# Redesigning a minibinder for a DUF1569 domain-containing protein

The target is a DUF1569 domain-containing protein from a Flavobacteriaceae bacterium.

Target sequence: MTYSSEDILTYRSMELEFDLLIKCLYKLDVKSTANWGKMNSNQMLRHCNNFIEVSLGLKKIGLKTKIFGKVGGKLFLRYLTSINFEISRYPRNSPTLKEFKPKEIIIDFEEETMKLVKNIKQIKKIKTKFTYHQIYGKITTDLFKKLMYFHTSYHLNQFGLLNNKS

Starting binder sequence: MIKLTKEELEAIIDFANALQGKGASPEKIKIAEKIMTEVFDDPEEQEEVKKNAQIMADHAKKLLAEQ

Predicted structure:
């Protein structure tokens, strides 16, 4: 299958965005505080890892979450598409699914940071046209990567680390 | 994942309204309440879901009006 020059440039842009995420993660400190919300840095890292690992199929989801995905999941993705995956247009203090919540009392900052870096690198490696998401079903890999970037960048922005480009 | 159709925008509005217990048949409201309590089991989270649903609905209505 042959890609156009625009497709190639778009592909490179997502690669660069994930690389920028990784660089920002190395700026995070265990003592960093969120500009809003209740999570500390360890909890935010665990939350992001939980989201990605569920998305990659590395963590199971419960029946309740499968039901949510069937009824509202694709509509939620359509909503995100309608705001162009822009962090500034997404509401603060949005509720999260149980599988993503950072439930653990003890979280090792360095280990969780490196785990998130590894998970982001796994996302970058996906080259298929379609990716299966446990919640959202079969979606294009472009949409999958936009969703992965959106979620982590949202929480890095919550901690004051990632500025949107102008 | 392109531009949203009128039908998709209307579906977003309908789903968001049902989550808030609005404007839908009793059956749809009952289904939405089951999702709400089984997926979001904290009353504070349930209220935040309703607030987010209103924001989603308002945005979809704005886009629909622009078509």
């Amino acid at each position: 299958m042959t890609y156009s020059s625009e497709d190639i440039l778009t592909y490179r842009s997502m690669e660069l965005e994930f690389d920028l995420l990784i660089k920002c993660l190395y700026k995070l400190d265990v003592k960093s505080t969120a500009n809003w919300g209740k999570m500390n840095s360890n909890q935010m890292l665990r939350h992001c890892n939980n989201f990605i690992e569920v998305s990659l199929g590395l963590k199971k989801i419960g029946l309740k979450t499968k039901i949510f995905g069937k009824v509202g999941g694709k509509l939620f993705l359509r909503y995100l598409t309608s705001i162009n995956f822009e962090i500034s247009r997404y509401p603060r203090n949005s509720p999260t699914l149980k599988e993503f919540k950072p439930k653990e009392i003890i979280i090792d900052f360095e280990e969780e940071t490196m785990k998130l870096v590894k998970n982001i690198k796994q996302i970058k490696k996906i080259k298929t046209k379609f990716t299966y998401h446990q919640i959202y079903g079969k979606i294009t890999t472009d949409l999958f990567k936009k969703l992965m970037y959106f979620h982590t960048s949202y929480h890095l922005n919550q901690f004051g680390l990632l500025n949107n480009k102008s | 994942m392109i531009k949203l159709t009128k039908e998709e925008l209307e579906a977003i509005i309908d789903f968001a309204n049902a989550l808030q217990g609005k404007g839908a048949s009793p059956e749809k409201i009952k289904i939405a309440e089951k999702i709400m309590t089984e997926v979001f089991d904290d009353p504070e989270e349930q209220e935040e879901v309703k607030k987010n649903a209103q924001i989603m609905a308002d945005h979809a209505k704005k886009l629909l009006a622009e078509q």

Every structure and effect described here comes from computational prediction, not from measurement.

Mutant 1. In the presence of I55V, predicted binding to the target appears unaffected. In the binder's helix 3, I55 rests against the target's P91. The shorter valine gives up that contact and only grazes the target's Y79, which suggests that this bit of packing contributes little. The starting sequence remains the working design.

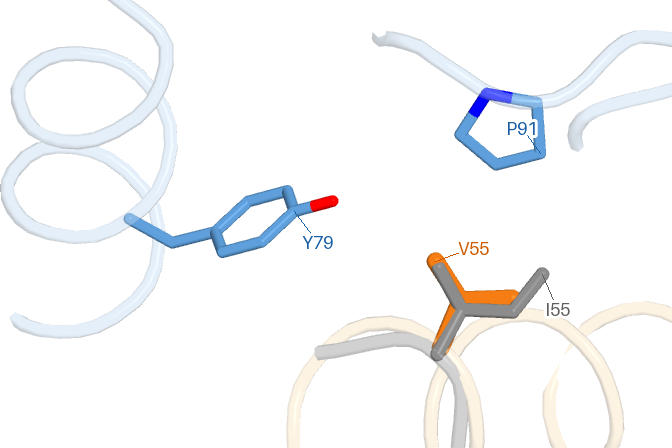
I55V beside target residues Y79 and P91, with the old side chain in gray, the new one in orange and the target's residues in blue. In every panel, a dashed line is a polar contact in that particular model; only those that persist from model to model count as bonds in the text.

Mutant 2. M1L seems to leave predicted affinity intact. The substitution trades one hydrophobic side chain for another at the tip of the binder's N-terminal loop, where neither keeps a consistent contact with the target. The working design retains M1.

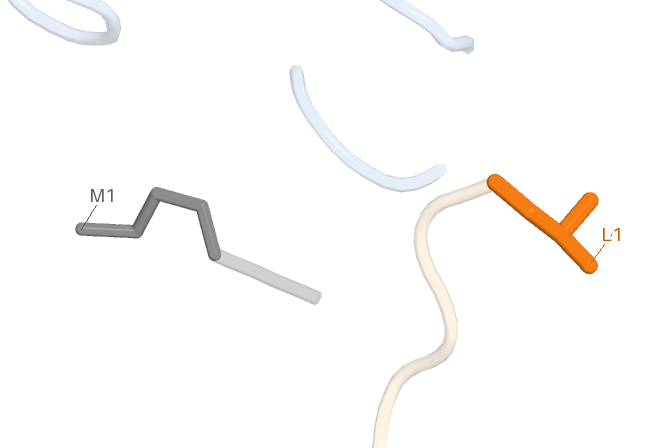
M1L, with the old binder overlaid on the new pose and no target residue near enough to draw.

Mutant 3. The thing to know about I2V is that it strengthens the modelled interaction with the target. In the binder's N-terminal loop, I2 only brushes the target's T81, and the smaller valine has no lasting contact at all, so the contacts do not explain the gain. V2 joins the working design.

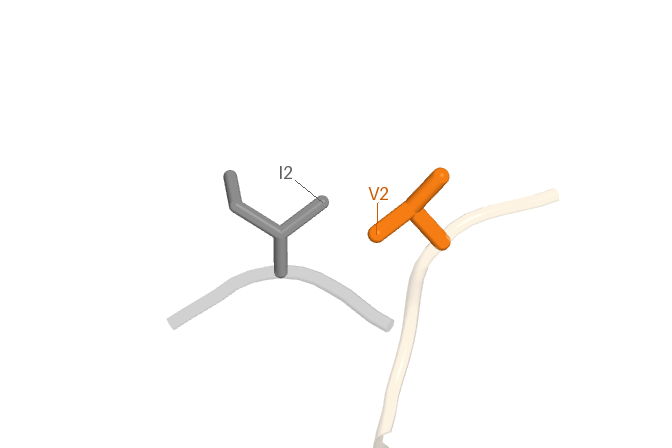
I2V, with the old binder overlaid on the new pose and no target residue within drawing range.

Mutant 4. Predicted affinity after K6R stands level with that of the working design. The substitution preserves a positive charge in helix 1, and neither lysine nor arginine engages the target consistently from there. K6 stays.

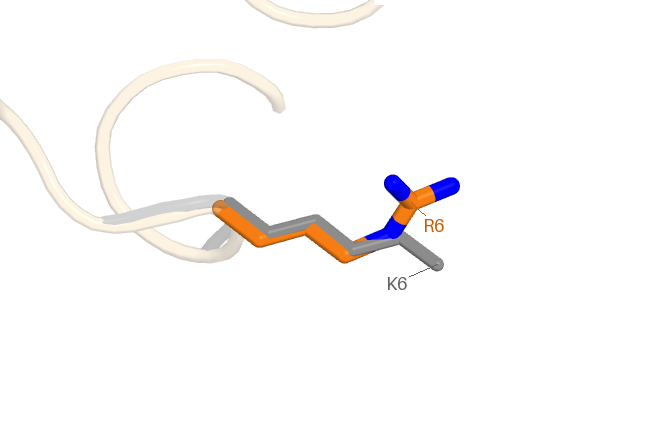
K6R, with no target residue close enough to show.

Mutant 5. Binding after E45F is predicted to be far worse than that of the working design. E45, in the binder loop before helix 3, forms a salt bridge with the target's K101. With phenylalanine there, the binder cannot be placed reliably on the target. A likely reason is that a bulky, uncharged ring is a poor stand-in for an acid beside a lysine. E45 is kept.

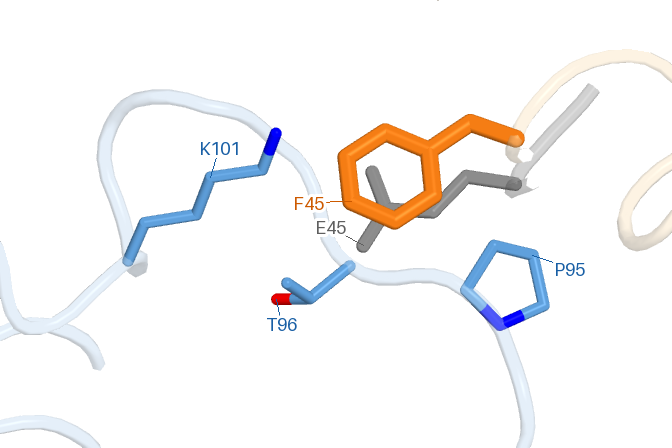
E45F with target residues P95, T96 and K101.

Mutant 6. For the binder carrying V39Y, the computed association with the target is disfavored relative to the working design. V39, in helix 2, nestles against the target's K64, F68 and L97 and shares a backbone-to-backbone hydrogen bond with its K98. Tyrosine keeps the F68 and L97 contacts and hydrogen-bonds to the target's T65 and K64 backbone, but loses the K98 bond. Elsewhere, binder F15 leaves target V71, and binder D41 switches its salt bridge from target K101 to K98. The larger ring may disturb a close backbone fit, and V39 stays.

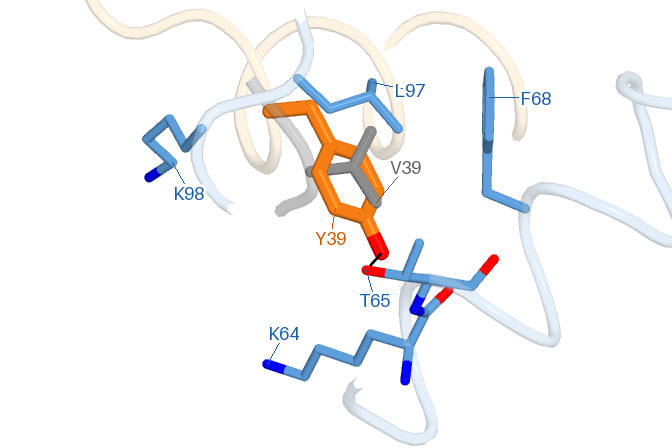
V39Y among target residues K64, T65, F68, L97 and K98.

Mutant 7. In the presence of E38W, predicted binding appears enhanced. This helix 2 position keeps its packing against the target's K64 and its backbone hydrogen bond to the target's K98, while the broad indole also reaches target I67. That added hydrophobic contact may outweigh binder V39 losing touch with K64. W38 enters the working design.

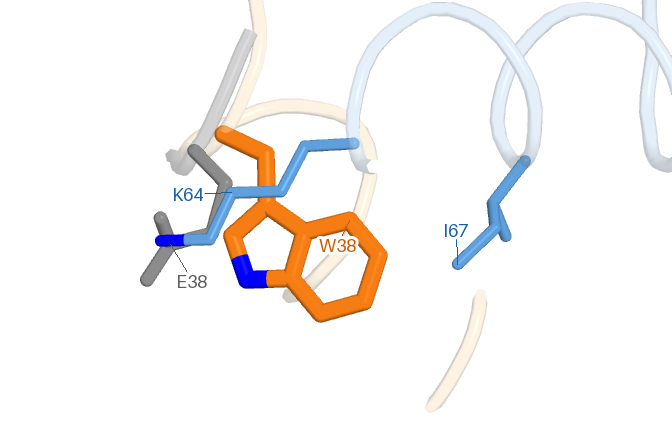
E38W with target residues K64 and I67.

Mutant 8. Together, V2I, K3E and W38E seem to leave predicted affinity intact, although the binder shifts position. Its V2, by now resting on target T81, becomes an isoleucine that meets target K74, L77 and L143 and makes a backbone hydrogen bond to R78. Position 3 stays at the fringe, and E38 trades target I67 for a salt bridge with K64. Binder L4 and E8 both move from target R78 to K74. Gains and losses may cancel, and none of these substitutions is kept.

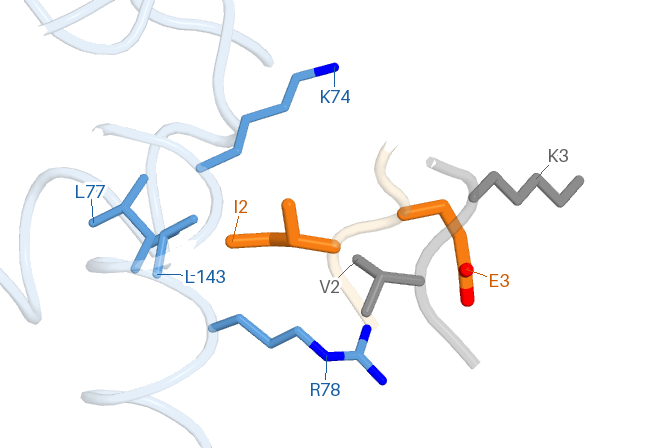
V2I and K3E near target residues K74, L77, R78 and L143, with the old binder overlaid on the new pose.

Mutant 9. The thing to know about K3E alone is that it weakens the predicted interaction. K3, in the binder's N-terminal loop, just skims the target's R78. The glutamate makes a backbone hydrogen bond to target K74, and binder E44 gains a salt bridge with target K38. These contacts do not account for the decline. The working design keeps K3.

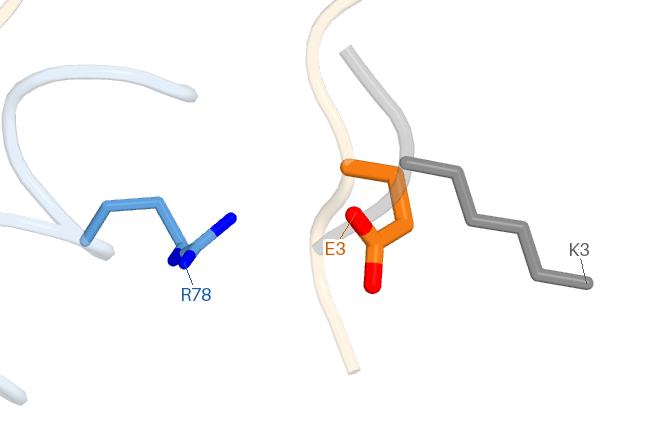
K3E near target R78, with the old binder overlaid on the new pose.

Mutant 10. Predicted affinity after W38F, E45R and E48I stands far below that of the working design. Beforehand, binder W38 lies against target K64 and I67, binder E45 and E48 (in helix 3) both touch target P95, and E45 pairs with target K101. The mutant has no dependable bound arrangement. Arginine beside K101 could be repulsive, in keeping with the cost of losing the acid in E45F, but no single substitution can be blamed. All three are dropped.

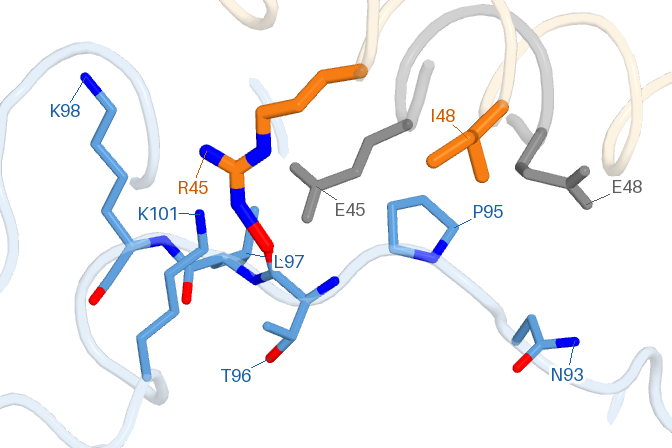
E45R and E48I with target residues N93, P95, T96, L97, K98 and K101.

Mutant 11. Binding after I12A, W38E and N52F is predicted to be better than that of the working design. In helix 3, N52 touches target P91 and hydrogen-bonds to S94, whereas phenylalanine spreads across the target's F76, Y90, P91, S94 and P95. In helix 1, A12 gives up most of isoleucine's packing on target L75 and R78, while E38 exchanges target I67 for a salt bridge with K64. The binder shifts, bringing its V2 and L4 onto target K74. Aromatic rings pack well against prolines and other rings, so F52 is a plausible contributor, though it is not tested alone. All three substitutions carry forward.

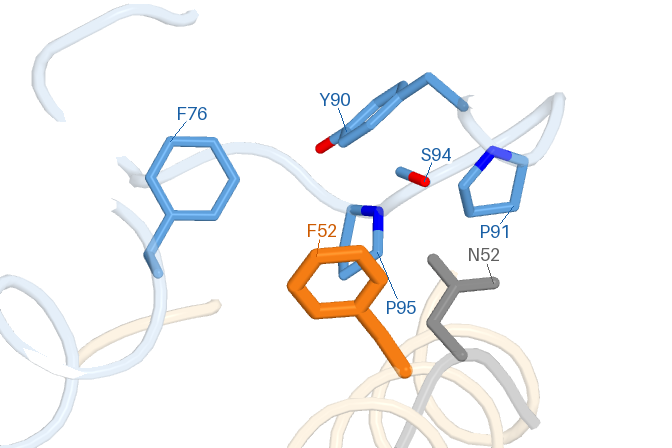
N52F among target residues F76, Y90, P91, S94 and P95.

Mutant 12. For the binder carrying L63F, the modelled association is on par with the working design. L63, in helix 3, leans on target R78, and the ring extends that contact to target L75, Y79 and S82. Binder E66 gains a salt bridge with R78, but binder V2 and H59 lose hydrogen bonds to it, perhaps offsetting the extra packing. L63 stays.

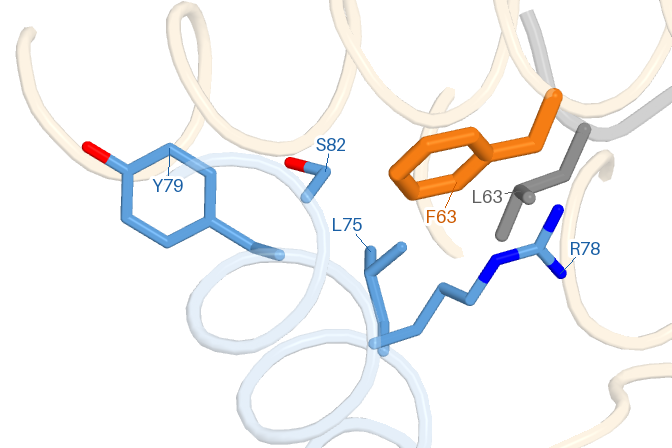
L63F with target residues L75, R78, Y79 and S82.

Mutant 13. In the presence of A12S, computed binding appears unaffected. The helix 1 alanine hardly reaches target L75, while serine sits against it and hydrogen-bonds to the backbone of target V71. Binder H59 meanwhile loses its hold on target R78, which may cancel the benefit. The working design retains A12.

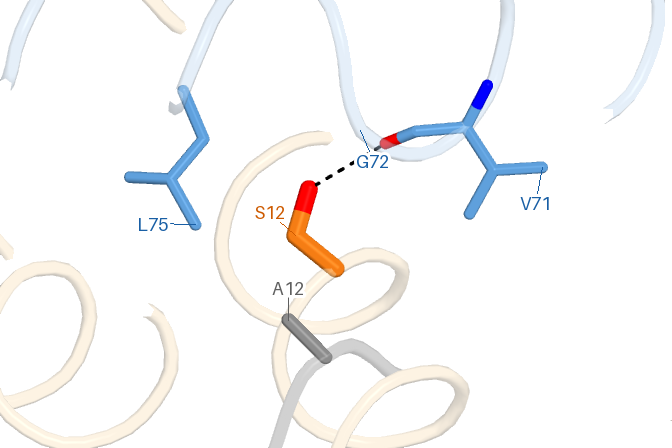
A12S with target residues V71, G72 and L75.

Mutant 14. K3R seems to leave predicted affinity intact. Both versions of this binder loop residue hydrogen-bond to target K74 through the backbone, an interaction that needs no particular side chain. K3 stays.

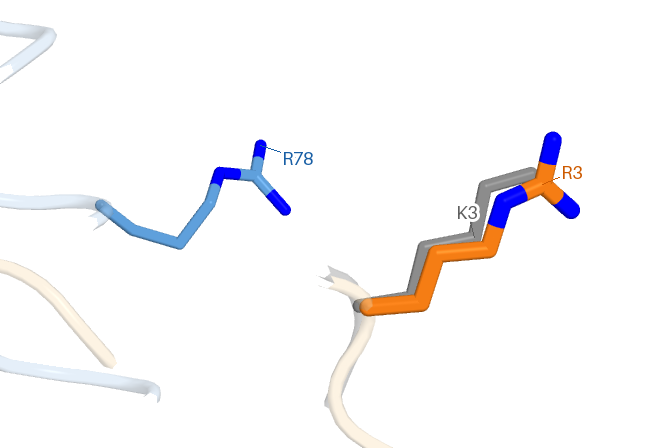
K3R near target R78.

Mutant 15. The thing to know about E8R is that it leaves the modelled interaction essentially unchanged. In helix 1, E8 lies against target V71 and forms a salt bridge with K74, whereas arginine only brushes target K70 and V71. Since even a charge reversal is tolerated, this salt bridge probably adds little. E8 remains.

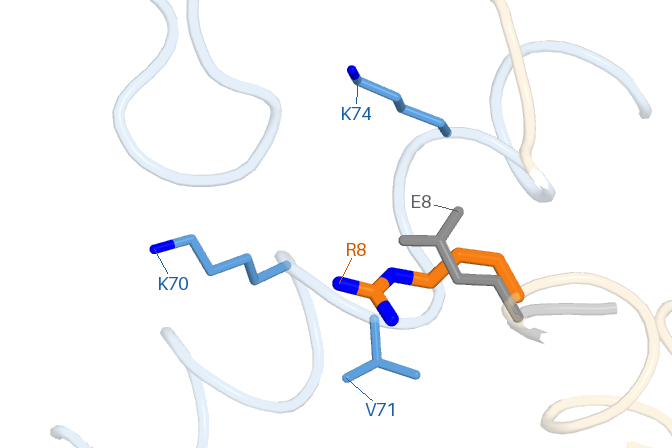
E8R with target residues K70, V71 and K74.

Mutant 16. Predicted affinity after L63D stands far below that of the working design. Aspartate replaces leucine's packing on target R78 with a salt bridge. Farther away, binder F52 exchanges target S94 for Y79, binder I55 leaves target P91, and binder D42 loses its salt bridge with target K101. Given that leucine and phenylalanine fare alike, this helix 3 site seems to need nonpolar packing more than a matching charge. L63 is kept.

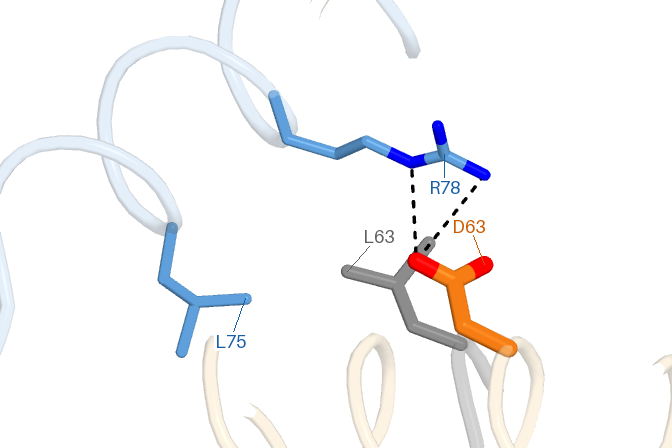
L63D with target residues L75 and R78.

Mutant 17. Binding after A16N is predicted to be better than that of the working design. Neither alanine nor the more polar asparagine makes a sustained contact with the target from this helix 1 position, so the contacts leave the gain unexplained. N16 joins the working design.

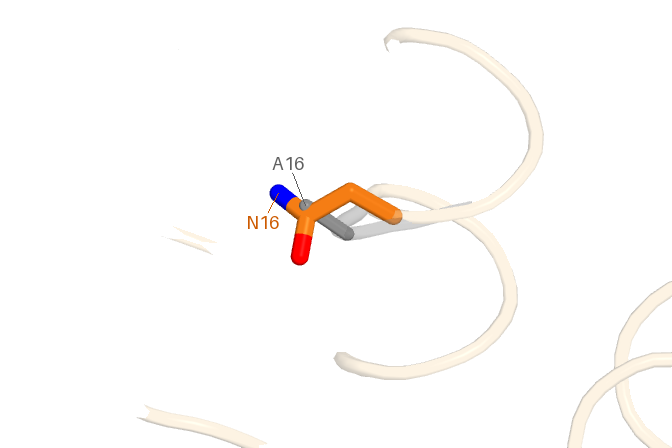
A16N, with no target residue near enough to draw.

Mutant 18. For the binder carrying K3E, the predicted association is now on par with the working design. The loop lysine grazes target K74 and R78, and glutamate makes a backbone hydrogen bond to K74. The same substitution is unfavorable in mutant 9, so its effect seems to depend on the rest of the binder. K3 stays.

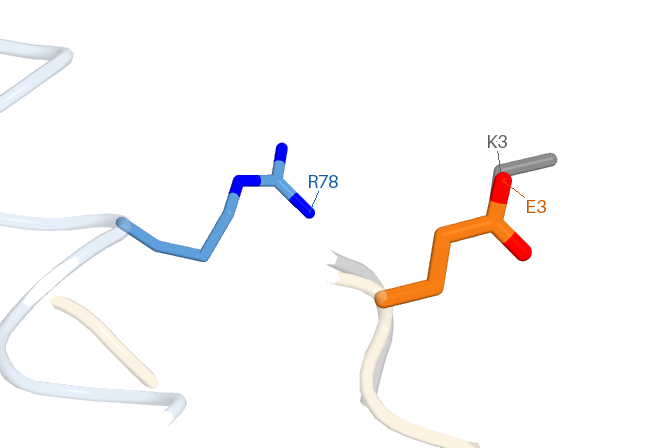
K3E near target R78.

The best design overall is mutant 17, which carries I2V, I12A, A16N and N52F. It has a confidently modelled interface and is predicted to bind far better than the starting design.

Final binder sequence: MVKLTKEELEAAIDFNNALQGKGASPEKIKIAEKIMTEVFDDPEEQEEVKKFAQIMADHAKKLLAEQ

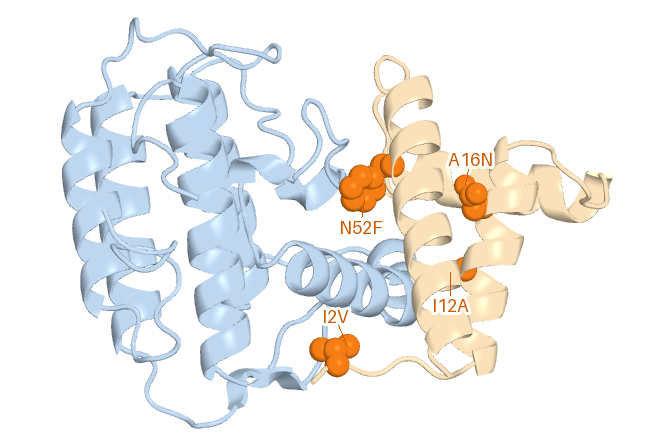
The final complex, with the target in pale blue, the binder in pale orange and the side chains that differ from the start as orange spheres.

The predictions favor a binder that covers this target's hydrophobic residues and prolines with nonpolar side chains. In helix 3, an aromatic F52 spans the target's F76, Y90, P91 and P95, while binder M56 and H59 meet target Y79. Binder position 63 does well with leucine or phenylalanine against target R78. Binder F15, M36, V39 and F40 gather around target F68, and the compact valine at 39, with its backbone bond to target K98, is preferred to tyrosine. At the N-terminus, binder V2 and L4 lie along the target helix bearing K74. Valine at 2 and asparagine at 16 are each favored, though the contacts do not show why.

The predictions also favor keeping the acidic loop before helix 3 facing the target's lysines. In the final model, binder D42 pairs with target K101 and binder E44 with target K38, while E45 of the binder rests on target P95. The changes to avoid are replacing E45, since both mutants that do so fare far worse, putting aspartate at 63, and putting tyrosine at 39. Extra contacts alone are a poor guide, because new hydrogen bonds and salt bridges here often come with unchanged or weaker predicted binding.